User: The target is the His-Xaa-Ser system protein HxsD from Chryseobacterium: MREIKFIDTTLAFSLDKSLYNESVIYKCFYWYLGDYSFDLLDNVNHFRITLKSKAARPFDEEELIFRIKNDLADYKLRAIINHETQNIRELIIAKALSNYEEETIMSSIVSDPVGFDPNAIH

The starting antibody Fv, numbered sequentially along each chain, is: VH: EVKLVESGGGLVQPGGSRKLSCAASGFTFSDYNMAWVRQAPGKGPEWVAFIFMGSNVAYYADTVTGRFTISRENAKNTLYLEMSSLRSEDTAMYYCARVKHGSGGTAYTDYWGQGTSVTVSS VL: DVVMTQTPLSLPVSLGDQASISCRSSQSLVNRYGNNLLHWYLQKPGQSPKLLIYKASDRASGVPDRFSGSGSGTDFTLKISRVEAEDLGVYFCSQQLYIESTFGGGTKLEIK

The predicted pose of the binder on its target:
């Protein structure tokens, strides 16, 4: 998170496109949408994120930044794991198709983490 | 008044294709996440696909991944579901659904359309 | 993966009776803010589902106060204090703790 600005009830910051894609960003901020207005501006080299509190009173800037950093890291890790296991699954399937009598095709290939909410993990 | 009107259903042969549309009115369509939910006769609803506001970032149920594509045209207030490689188990009433976000990380479907019927039969 | 189990599958009542419908989830539906992401829907004959209760206990707009939701974690209950003819139909519970929501199989509220 770079270029962090607070103005009234609005937090704005930039995310590097080499580190974050649109999918990770939307998945991360899905759970913020009830408490914040979310806006994503797709610039050439970065995404510009704006969160405006829907409550009239100010929020704790440091707590919000800390929570966002943790949630972004969590959703980025999930994206890396999903990509790594997808490549392994594709290799296993390709190998199985070339050898009819070997390898059990992994019918329970690691569940897609679709709908995974970090708030639900304990 | 929130209004969601689905169209494009009908009878289709196995392996066939369909494109469903949902016309939205009575709210700012681009501010809302949207979903498709289906209901087979005599059964509970089943979530099919989800699309984020302001983008074409999407999620799919495992039962339809690779066969269905959700999309939206915010300028036309329209949600779409492109369905291919249809199977008999895809036979259902298909509902356009709006997702509302509340405070404290809450989300729920607050409006359903009237539905459009898709029957996959030989 | 979150399995929603409703009981009973059918609930015959007389008009004016109290009705009670149970919903159980395979895992806790409490988020980090302490909110239960369990919702109730009513589907009247020939209609689409309509939101009745959200967050386990909050009534949707226009829902009469004879409807009340309770419970937390994995066990939830919908109560109707005095059943009216307009209350007949199929009731579904749903979790939206995940983007992939899941629904119960339904409870049909019908006249004895």
């Amino acid at each position: 998170m770079r270029e962090i600005k607070f103005i009234d009830t609005t937090l704005a910051f930039s995310l590097d496109k080499s580190l974050y894609n649109e999918s990770v960003i939307y998945k991360c901020f899905y759970w913020y949408l009830g408490d914040y207005s979310f806006d994503l501006l797709d610039n050439v080299n970065h995404f510009r994120i704006t969160l405006k509190s829907k409550a009239a009173r100010p929020f704790d800037e440091e707590e919000l930044i800390f929570r966002i950093k943790n949630d972004l890291a969590d959703y980025k890790l999930r994206a890396i794991i999903n990509h790594e296991t997808q490549n392994i699954r594709e290799l296993i399937i390709a190998k199985a198709l070339s050898n009819y009598e070997e390898e059990t095709i992994m019918s329970s290939i690691v569940s897609d983490p679709v709908g995974f909410d970090p708030n639900a993990i304990h | 008044e929130v209004k969601l009107v689905e169209s494009g259903g009908g009878l289709v042969q196995p392996g066939g294709s369909r494109k469903l549309s949902c016309a939205a009115s009575g709210f700012t369509f681009s501010d809302y996440n949207m979903a498709w939910v289906r209901q087979a006769p005599g059964k509970g609803p089943e979530w099919v696909a989800f699309i984020f506001m302001g983008s074409n970032v999407a999620y799919y149920a495992d039962t339809v991944t690779g066969r269905f594509t959700i999309s939206r045209e915010n300028a036309k207030n329209t949600l779409y579901l492109e369905m291919s490689s249809l199977r008999s188990e895809d036979t259902a009433m298909y509902y356009c659904a709006r997702v509302k976000h509340g405070s404290g990380g809450t989300a729920y479907t607050d409006y359903w359309g009237q539905g459009t019927s898709v029957t996959v039969s030989s | 993966d979150v399995v929603m189990t409703q009981t009973p599958l059918s609930l015959p009542v007389s008009l004016g009776d109290q009705a009670s419908i149970s919903c159980r989830s395979s895992q806790s539906l409490v988020n980090r803010y302490g909110n239960n992401l369990l919702h109730w829907y009513l589907q009247k004959p020939g209609q689409s589902p309509k939101l009745l209760i959200y967050k386990a206990s909050d009534r949707a707009s226009g829902v009469p106060d004879r409807f009340s939701g309770s419970g937390s974690g994995t066990d939830f209950t919908l109560k109707i204090s005095r059943v009216e003819a307009e209350d007949l139909g199929v009731y579904f519970c749903s979790q939206q703790l995940y983007i992939e929501s899941t629904f119960g199989g339904g409870t049909k509220l019908e006249i004895k």

Expert: Every structure described here, like every gain, loss or neutral effect, is a computational estimate rather than a measurement.

User: What does heavy-chain Phe52→Asn + Ser103→Gln do?

Expert: Predicted binding is far weaker. Phe52 in CDR-H2 originally lies against target Tyr26, Lys27 and Tyr30, while Ser103 in CDR-H3 only grazes the target. Losing the ring is a plausible cause, but the variant cannot be placed reliably.

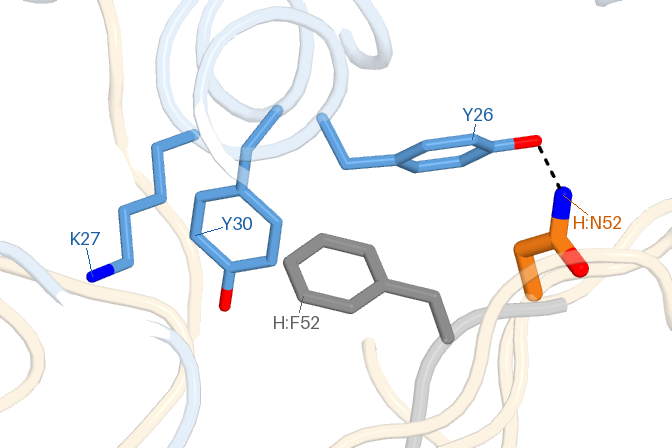
Heavy-chain Phe52→Asn is shown with the old side chain gray, the new one orange, and target Tyr26, Lys27 and Tyr30 blue. Only one of the repeated predictions is pictured each time, with dashes for its possible hydrogen bonds; only those that persist from model to model count as bonds in the text.

User: And heavy-chain Tyr108→Trp?

Expert: It ranks better and becomes the incumbent, the design on which further changes are made. Neither ring at this CDR-H3 position touches the target consistently, so contacts do not explain the gain.

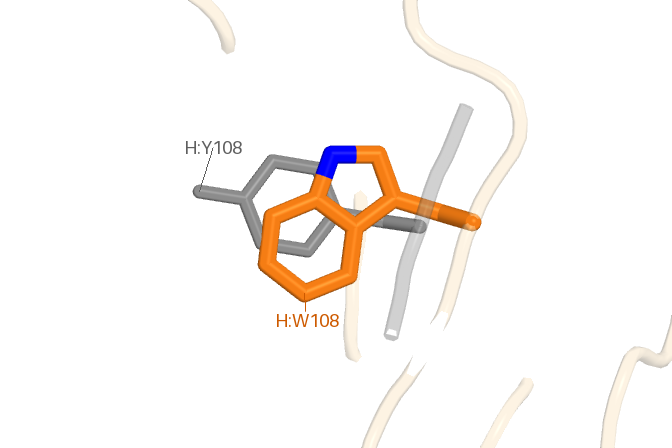
Heavy-chain Tyr108→Trp has no target residue near enough to draw.

User: What about heavy-chain Val57→Ile + Tyr59→Trp?

Expert: Predicted affinity is about the same, so the incumbent stays. The pose shifts, but these CDR-H2 positions keep their partners: target Ser23 and Tyr26 for 57, and Lys27 for 59. The extra bulk appears to add little.

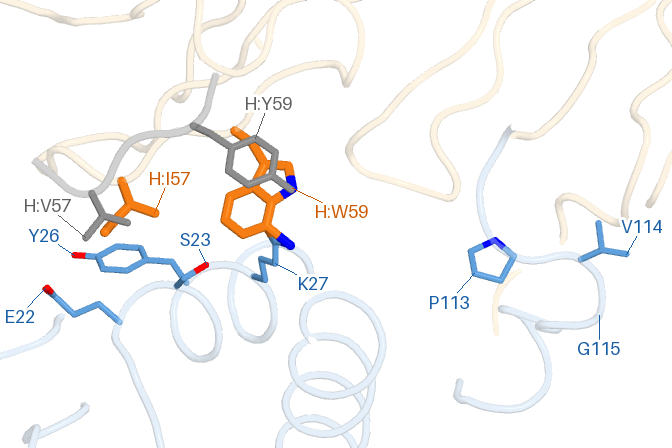
Heavy-chain Val57→Ile + Tyr59→Trp appears beside target Glu22, Ser23, Tyr26 and Lys27.

User: How does light-chain Gln96→Asp + Leu97→Ile fare?

Expert: The calculation favors it, and both changes are carried forward. These CDR-L3 positions only brush target Trp31, before and after. The binder settles differently, perhaps through altered loop shape, but neither change can be credited alone.

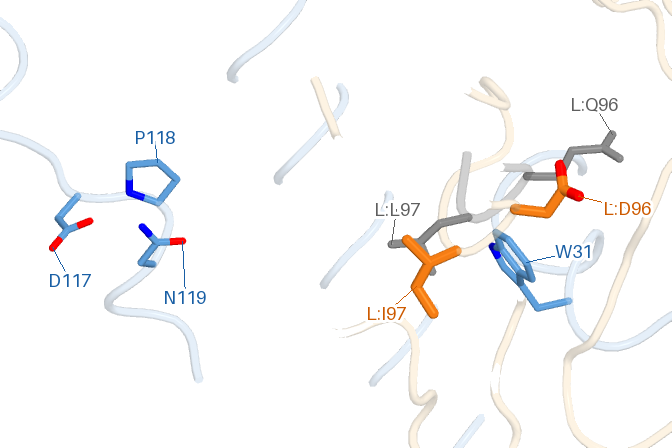
Light-chain Gln96→Asp + Leu97→Ile is drawn with target Trp31, Asp117, Pro118 and Asn119.

User: And light-chain Ile97→Val + Ile99→Trp?

Expert: This variant ranks worse. Val97 still skims target Trp31, and Trp99 adds target Lys27 to the existing Tyr30 contact. In the shifted pose, heavy-chain Ser55 and Tyr59 gain hydrogen bonds while heavy-chain Val57 loses target Ser23. Accommodating the large indole may cost more than it returns.

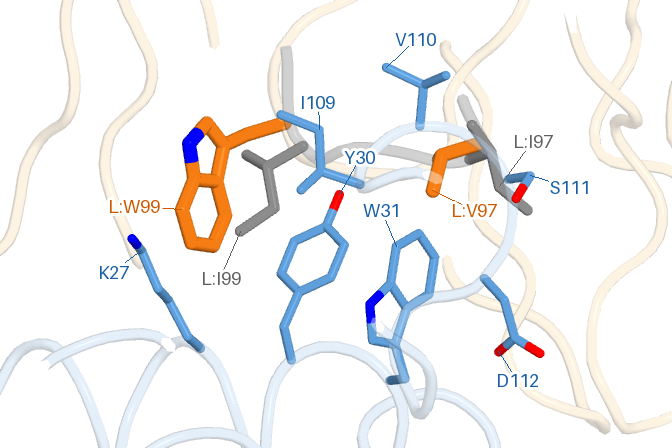
Light-chain Ile97→Val + Ile99→Trp appears near target Lys27, Tyr30 and Trp31, with the old binder overlaid on the new pose.

User: What happens with heavy-chain Phe52→Tyr + light-chain Tyr33→Val?

Expert: Predicted affinity is lower. Tyr52 keeps its packing against target Tyr26 and Tyr30 and adds a hydrogen bond to the Tyr26 backbone. In CDR-L1, however, Val33 cannot make tyrosine's hydrogen bond to target Arg67. That loss may contribute, though the pose also moves.

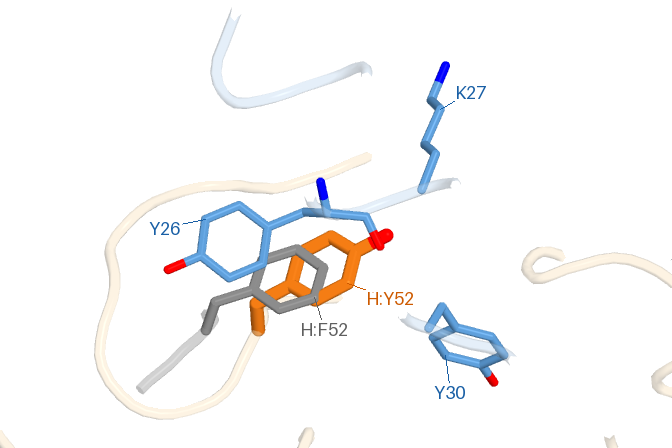
Heavy-chain Phe52→Tyr is shown with target Tyr26, Lys27 and Tyr30.

User: What about heavy-chain Tyr59→Gly + Gly104→Val?

Expert: The pair is predicted to be harmful. Val104 keeps its backbone hydrogen bond to target Asp35 and adds packing there and against Tyr32 and Tyr36. Gly59 gives up target Lys27, and the binder shifts. The missing ring or a less flexible CDR-H3 could outweigh the additions.

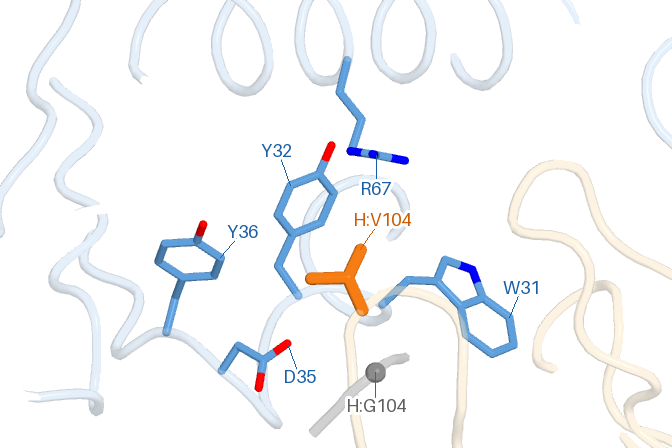
Heavy-chain Gly104→Val is drawn among target Trp31, Tyr32, Asp35, Tyr36 and Arg67.

User: And heavy-chain Gly54→Pro + light-chain Tyr98→Lys?

Expert: Predicted binding is stronger, making this the incumbent. Both positions remain marginal, with 54 near target Tyr26 and 98 near target Trp31, but light-chain Ile99 now also reaches target Lys27 and Trp31. Proline may stiffen CDR-H2, or lysine may let CDR-L3 sit better.

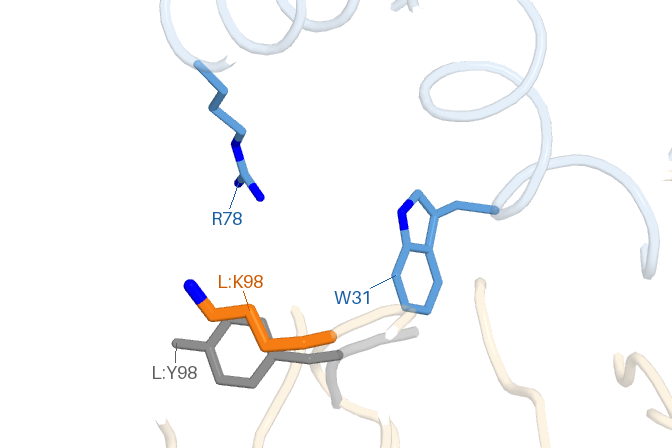
Light-chain Tyr98→Lys appears with target Trp31 and Arg78.

User: How does heavy-chain Ser55→Tyr + light-chain Asp96→Met do?

Expert: It ranks far worse. Tyr55 retains target Tyr26 and reaches Leu40, hydrogen bonding to its backbone, while Met96 stays peripheral. Meanwhile, heavy-chain Phe52 and Val57 lose target Lys27 and Glu22, respectively. The larger residue may disturb its CDR-H2 neighbors, and removing aspartate may also matter.

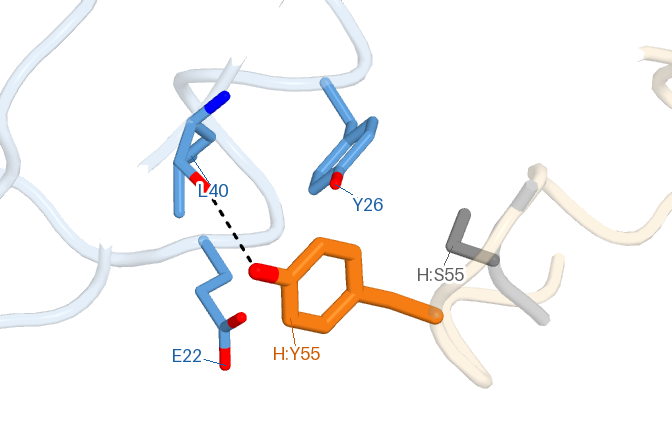
Heavy-chain Ser55→Tyr is shown beside target Glu22, Tyr26 and Leu40.

User: What about heavy-chain Phe52→Glu + Ala107→Met?

Expert: The calculation strongly disfavors it, and no dependable pose emerges. Both original residues rest against target Tyr30. A charge replacing an aromatic ring and a long side chain replacing a methyl could each spoil that fit.

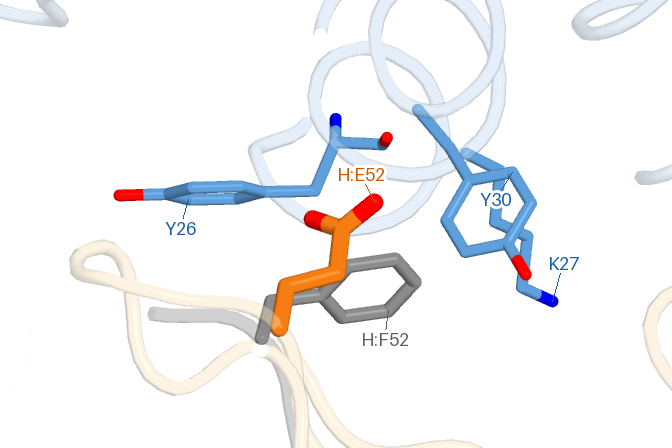
Heavy-chain Phe52→Glu is overlaid on the earlier design's pose, beside target Tyr26, Lys27 and Tyr30.

User: And heavy-chain Ser55→Ile?

Expert: Predicted binding is weaker. Serine sits against target Tyr26, whereas isoleucine makes no lasting contact. The pose moves and heavy-chain Val57 again loses target Glu22. This single change suggests that a small polar residue suits the site better than a branched hydrophobic one.

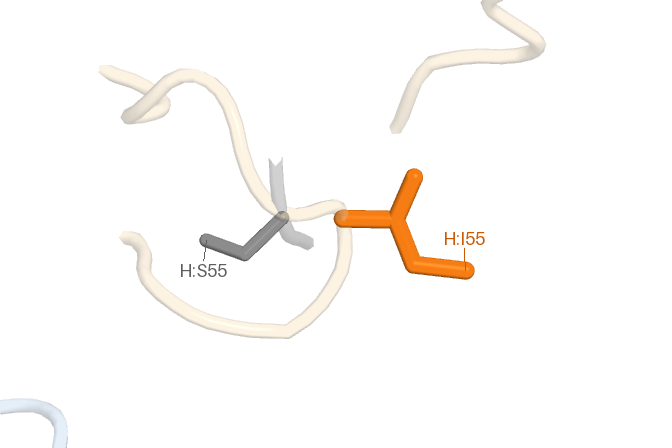
Heavy-chain Ser55→Ile is shown with the old binder overlaid on the new pose and no target residue near enough to draw.

User: What does heavy-chain Asn33→Ser + Ala107→Leu do?

Expert: Predicted affinity is much lower. In CDR-H1, Ser33 loses asparagine's faint contact with target Tyr30 and Leu33. Leu107 touches target Trp31 as well as Tyr30, but may crowd a space that suits alanine.

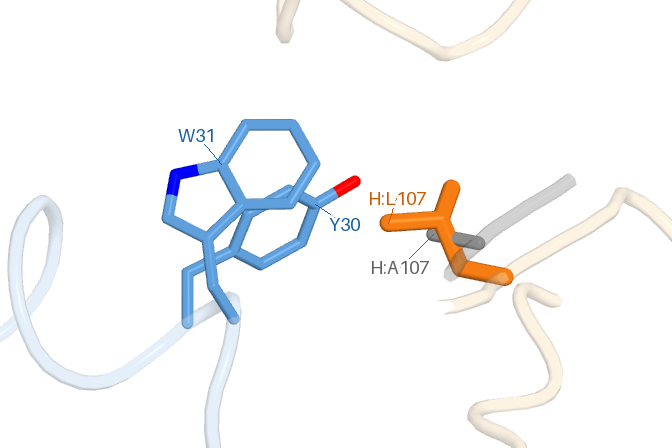
Heavy-chain Ala107→Leu appears with target Tyr30 and Trp31.

User: How about heavy-chain Gly105→Ile + light-chain Tyr33→Arg?

Expert: This is predicted to be very harmful. Ile105 packs against target Trp31, which glycine hardly reaches. Arg33, though, trades tyrosine's hydrogen bond and packing with target Arg67 for a nearby like charge. Repulsion is a reasonable explanation, although losing glycine may contribute.

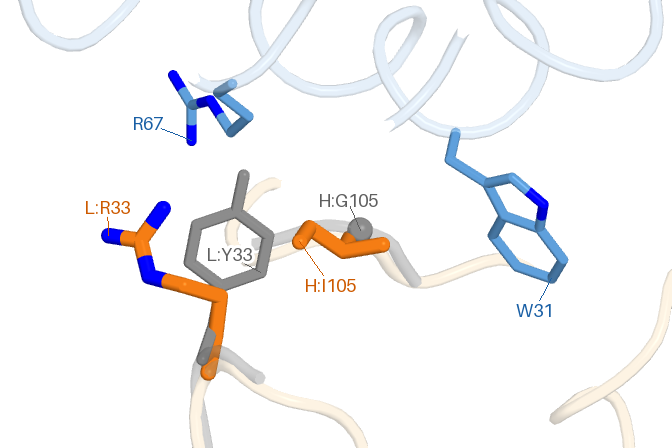
Heavy-chain Gly105→Ile + light-chain Tyr33→Arg is drawn with target Trp31 and Arg67.

User: And heavy-chain Ala107→Leu + light-chain Tyr33→Phe?

Expert: The variant ranks far worse. Phe33 still leans on target Arg67 but lacks the hydrogen-bonding hydroxyl. Leu107 again adds target Trp31, and in the shifted pose heavy-chain Phe52 and light-chain Ile99 both lose target Lys27. Crowding at 107 fits all the substitutions there, though none is isolated.

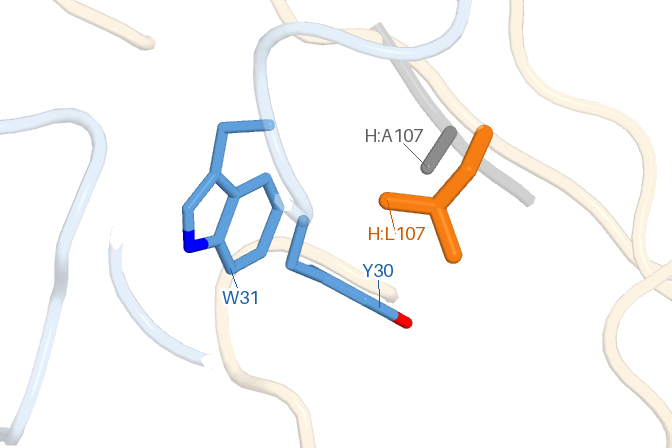
Heavy-chain Ala107→Leu is shown against target Tyr30 and Trp31.

User: What happens with light-chain Asp96→Gln + Lys98→Tyr?

Expert: Restoring these starting residues is disfavored by the calculation. Gln96 stays marginal, while Tyr98 gains backbone hydrogen bonds and packing along target Phe116 to Pro118. Light-chain Tyr33 loses its packing against target Arg67, but contacts alone do not clearly explain the decline.

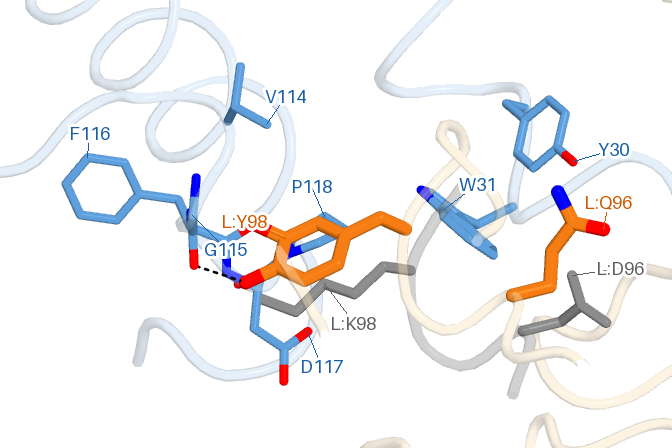
Light-chain Asp96→Gln + Lys98→Tyr appears with target Tyr30, Trp31 and Val114 through Pro118.

User: What about heavy-chain Ser55→Trp + Gly102→Ser?

Expert: Predicted binding is far weaker. Position 55 still meets target Tyr26, and 102 still grazes target Gly34. However, the pose shifts, and heavy-chain Phe52, Met53 and Val57 lose target Lys27, Leu33 and Glu22, respectively. Bulk at 55 again seems to unseat CDR-H2.

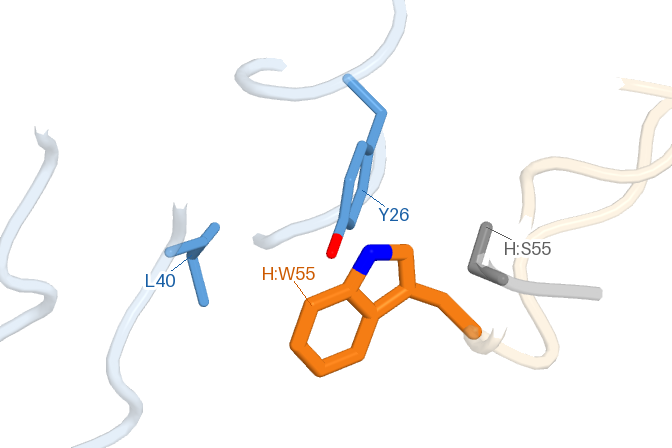
Heavy-chain Ser55→Trp is drawn beside target Tyr26 and Leu40.

User: And heavy-chain His101→Val?

Expert: It is predicted to be harmless, ranking about the same, so the incumbent stays. Valine keeps this CDR-H3 position's packing against target Tyr30 and Leu33 but loses the hydrogen bond to the Tyr30 backbone. That bond may be dispensable, or offset by new packing of heavy-chain Asn33 against target Tyr30.

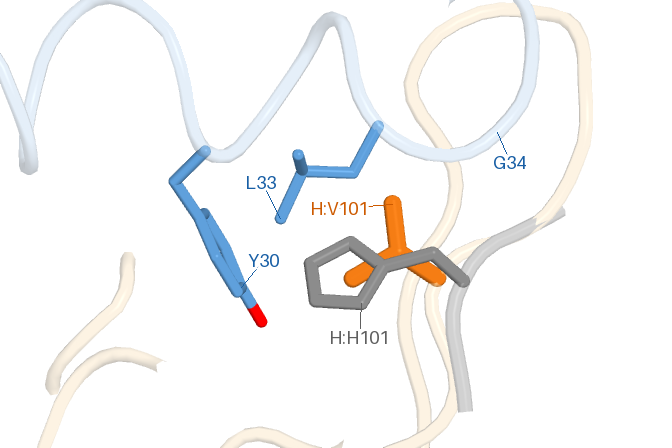
Heavy-chain His101→Val is shown with target Tyr30, Leu33 and Gly34.

User: Which design ranks best overall?

Expert: The incumbent, carrying heavy-chain Gly54→Pro + Tyr108→Trp and light-chain Gln96→Asp + Leu97→Ile + Tyr98→Lys, ranks far better than the start and has a confidently predicted interface.

Its sequence is: VH: EVKLVESGGGLVQPGGSRKLSCAASGFTFSDYNMAWVRQAPGKGPEWVAFIFMPSNVAYYADTVTGRFTISRENAKNTLYLEMSSLRSEDTAMYYCARVKHGSGGTAWTDYWGQGTSVTVSS VL: DVVMTQTPLSLPVSLGDQASISCRSSQSLVNRYGNNLLHWYLQKPGQSPKLLIYKASDRASGVPDRFSGSGSGTDFTLKISRVEAEDLGVYFCSQDIKIESTFGGGTKLEIK

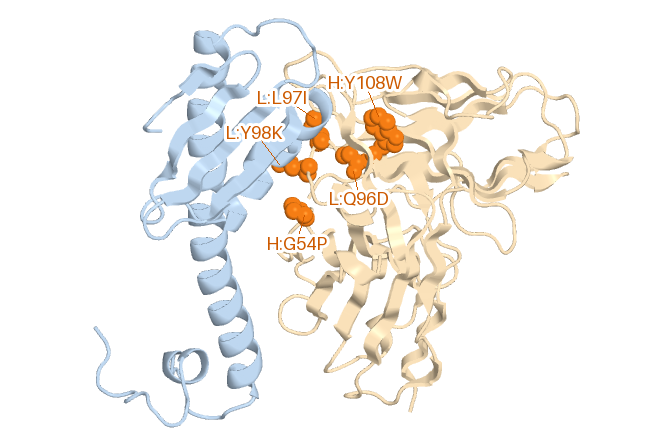
The whole complex shows the target pale blue, the binder pale orange, and side chains that differ from the start as orange spheres.

User: What does this target want from a binder?

Expert: The predictions favor aromatic and hydrophobic cover over the target's helical Tyr26, Lys27, Tyr30, Trp31 and Leu33. It comes from heavy-chain Phe50, Phe52, Met53, Val57 and Tyr59 and light-chain Ile99, with either histidine or valine at heavy-chain 101. Small residues appear preferred at heavy-chain 55 and 107.

On the polar side, the heavy-chain Gly104 backbone hydrogen bonds to target Asp35, light-chain Arg32 forms a salt bridge with target Asp71, and light-chain Tyr33 offers target Arg67 both a ring and a hydroxyl.

The calculation disfavors variants with bulk at heavy-chain 55 or 107, no ring at heavy-chain 52, or a replacement for light-chain Tyr33, though most of that evidence comes from paired changes. The predicted gains come from loop positions with little direct contact, while added contacts often accompany lower predicted affinity when existing ones are disturbed.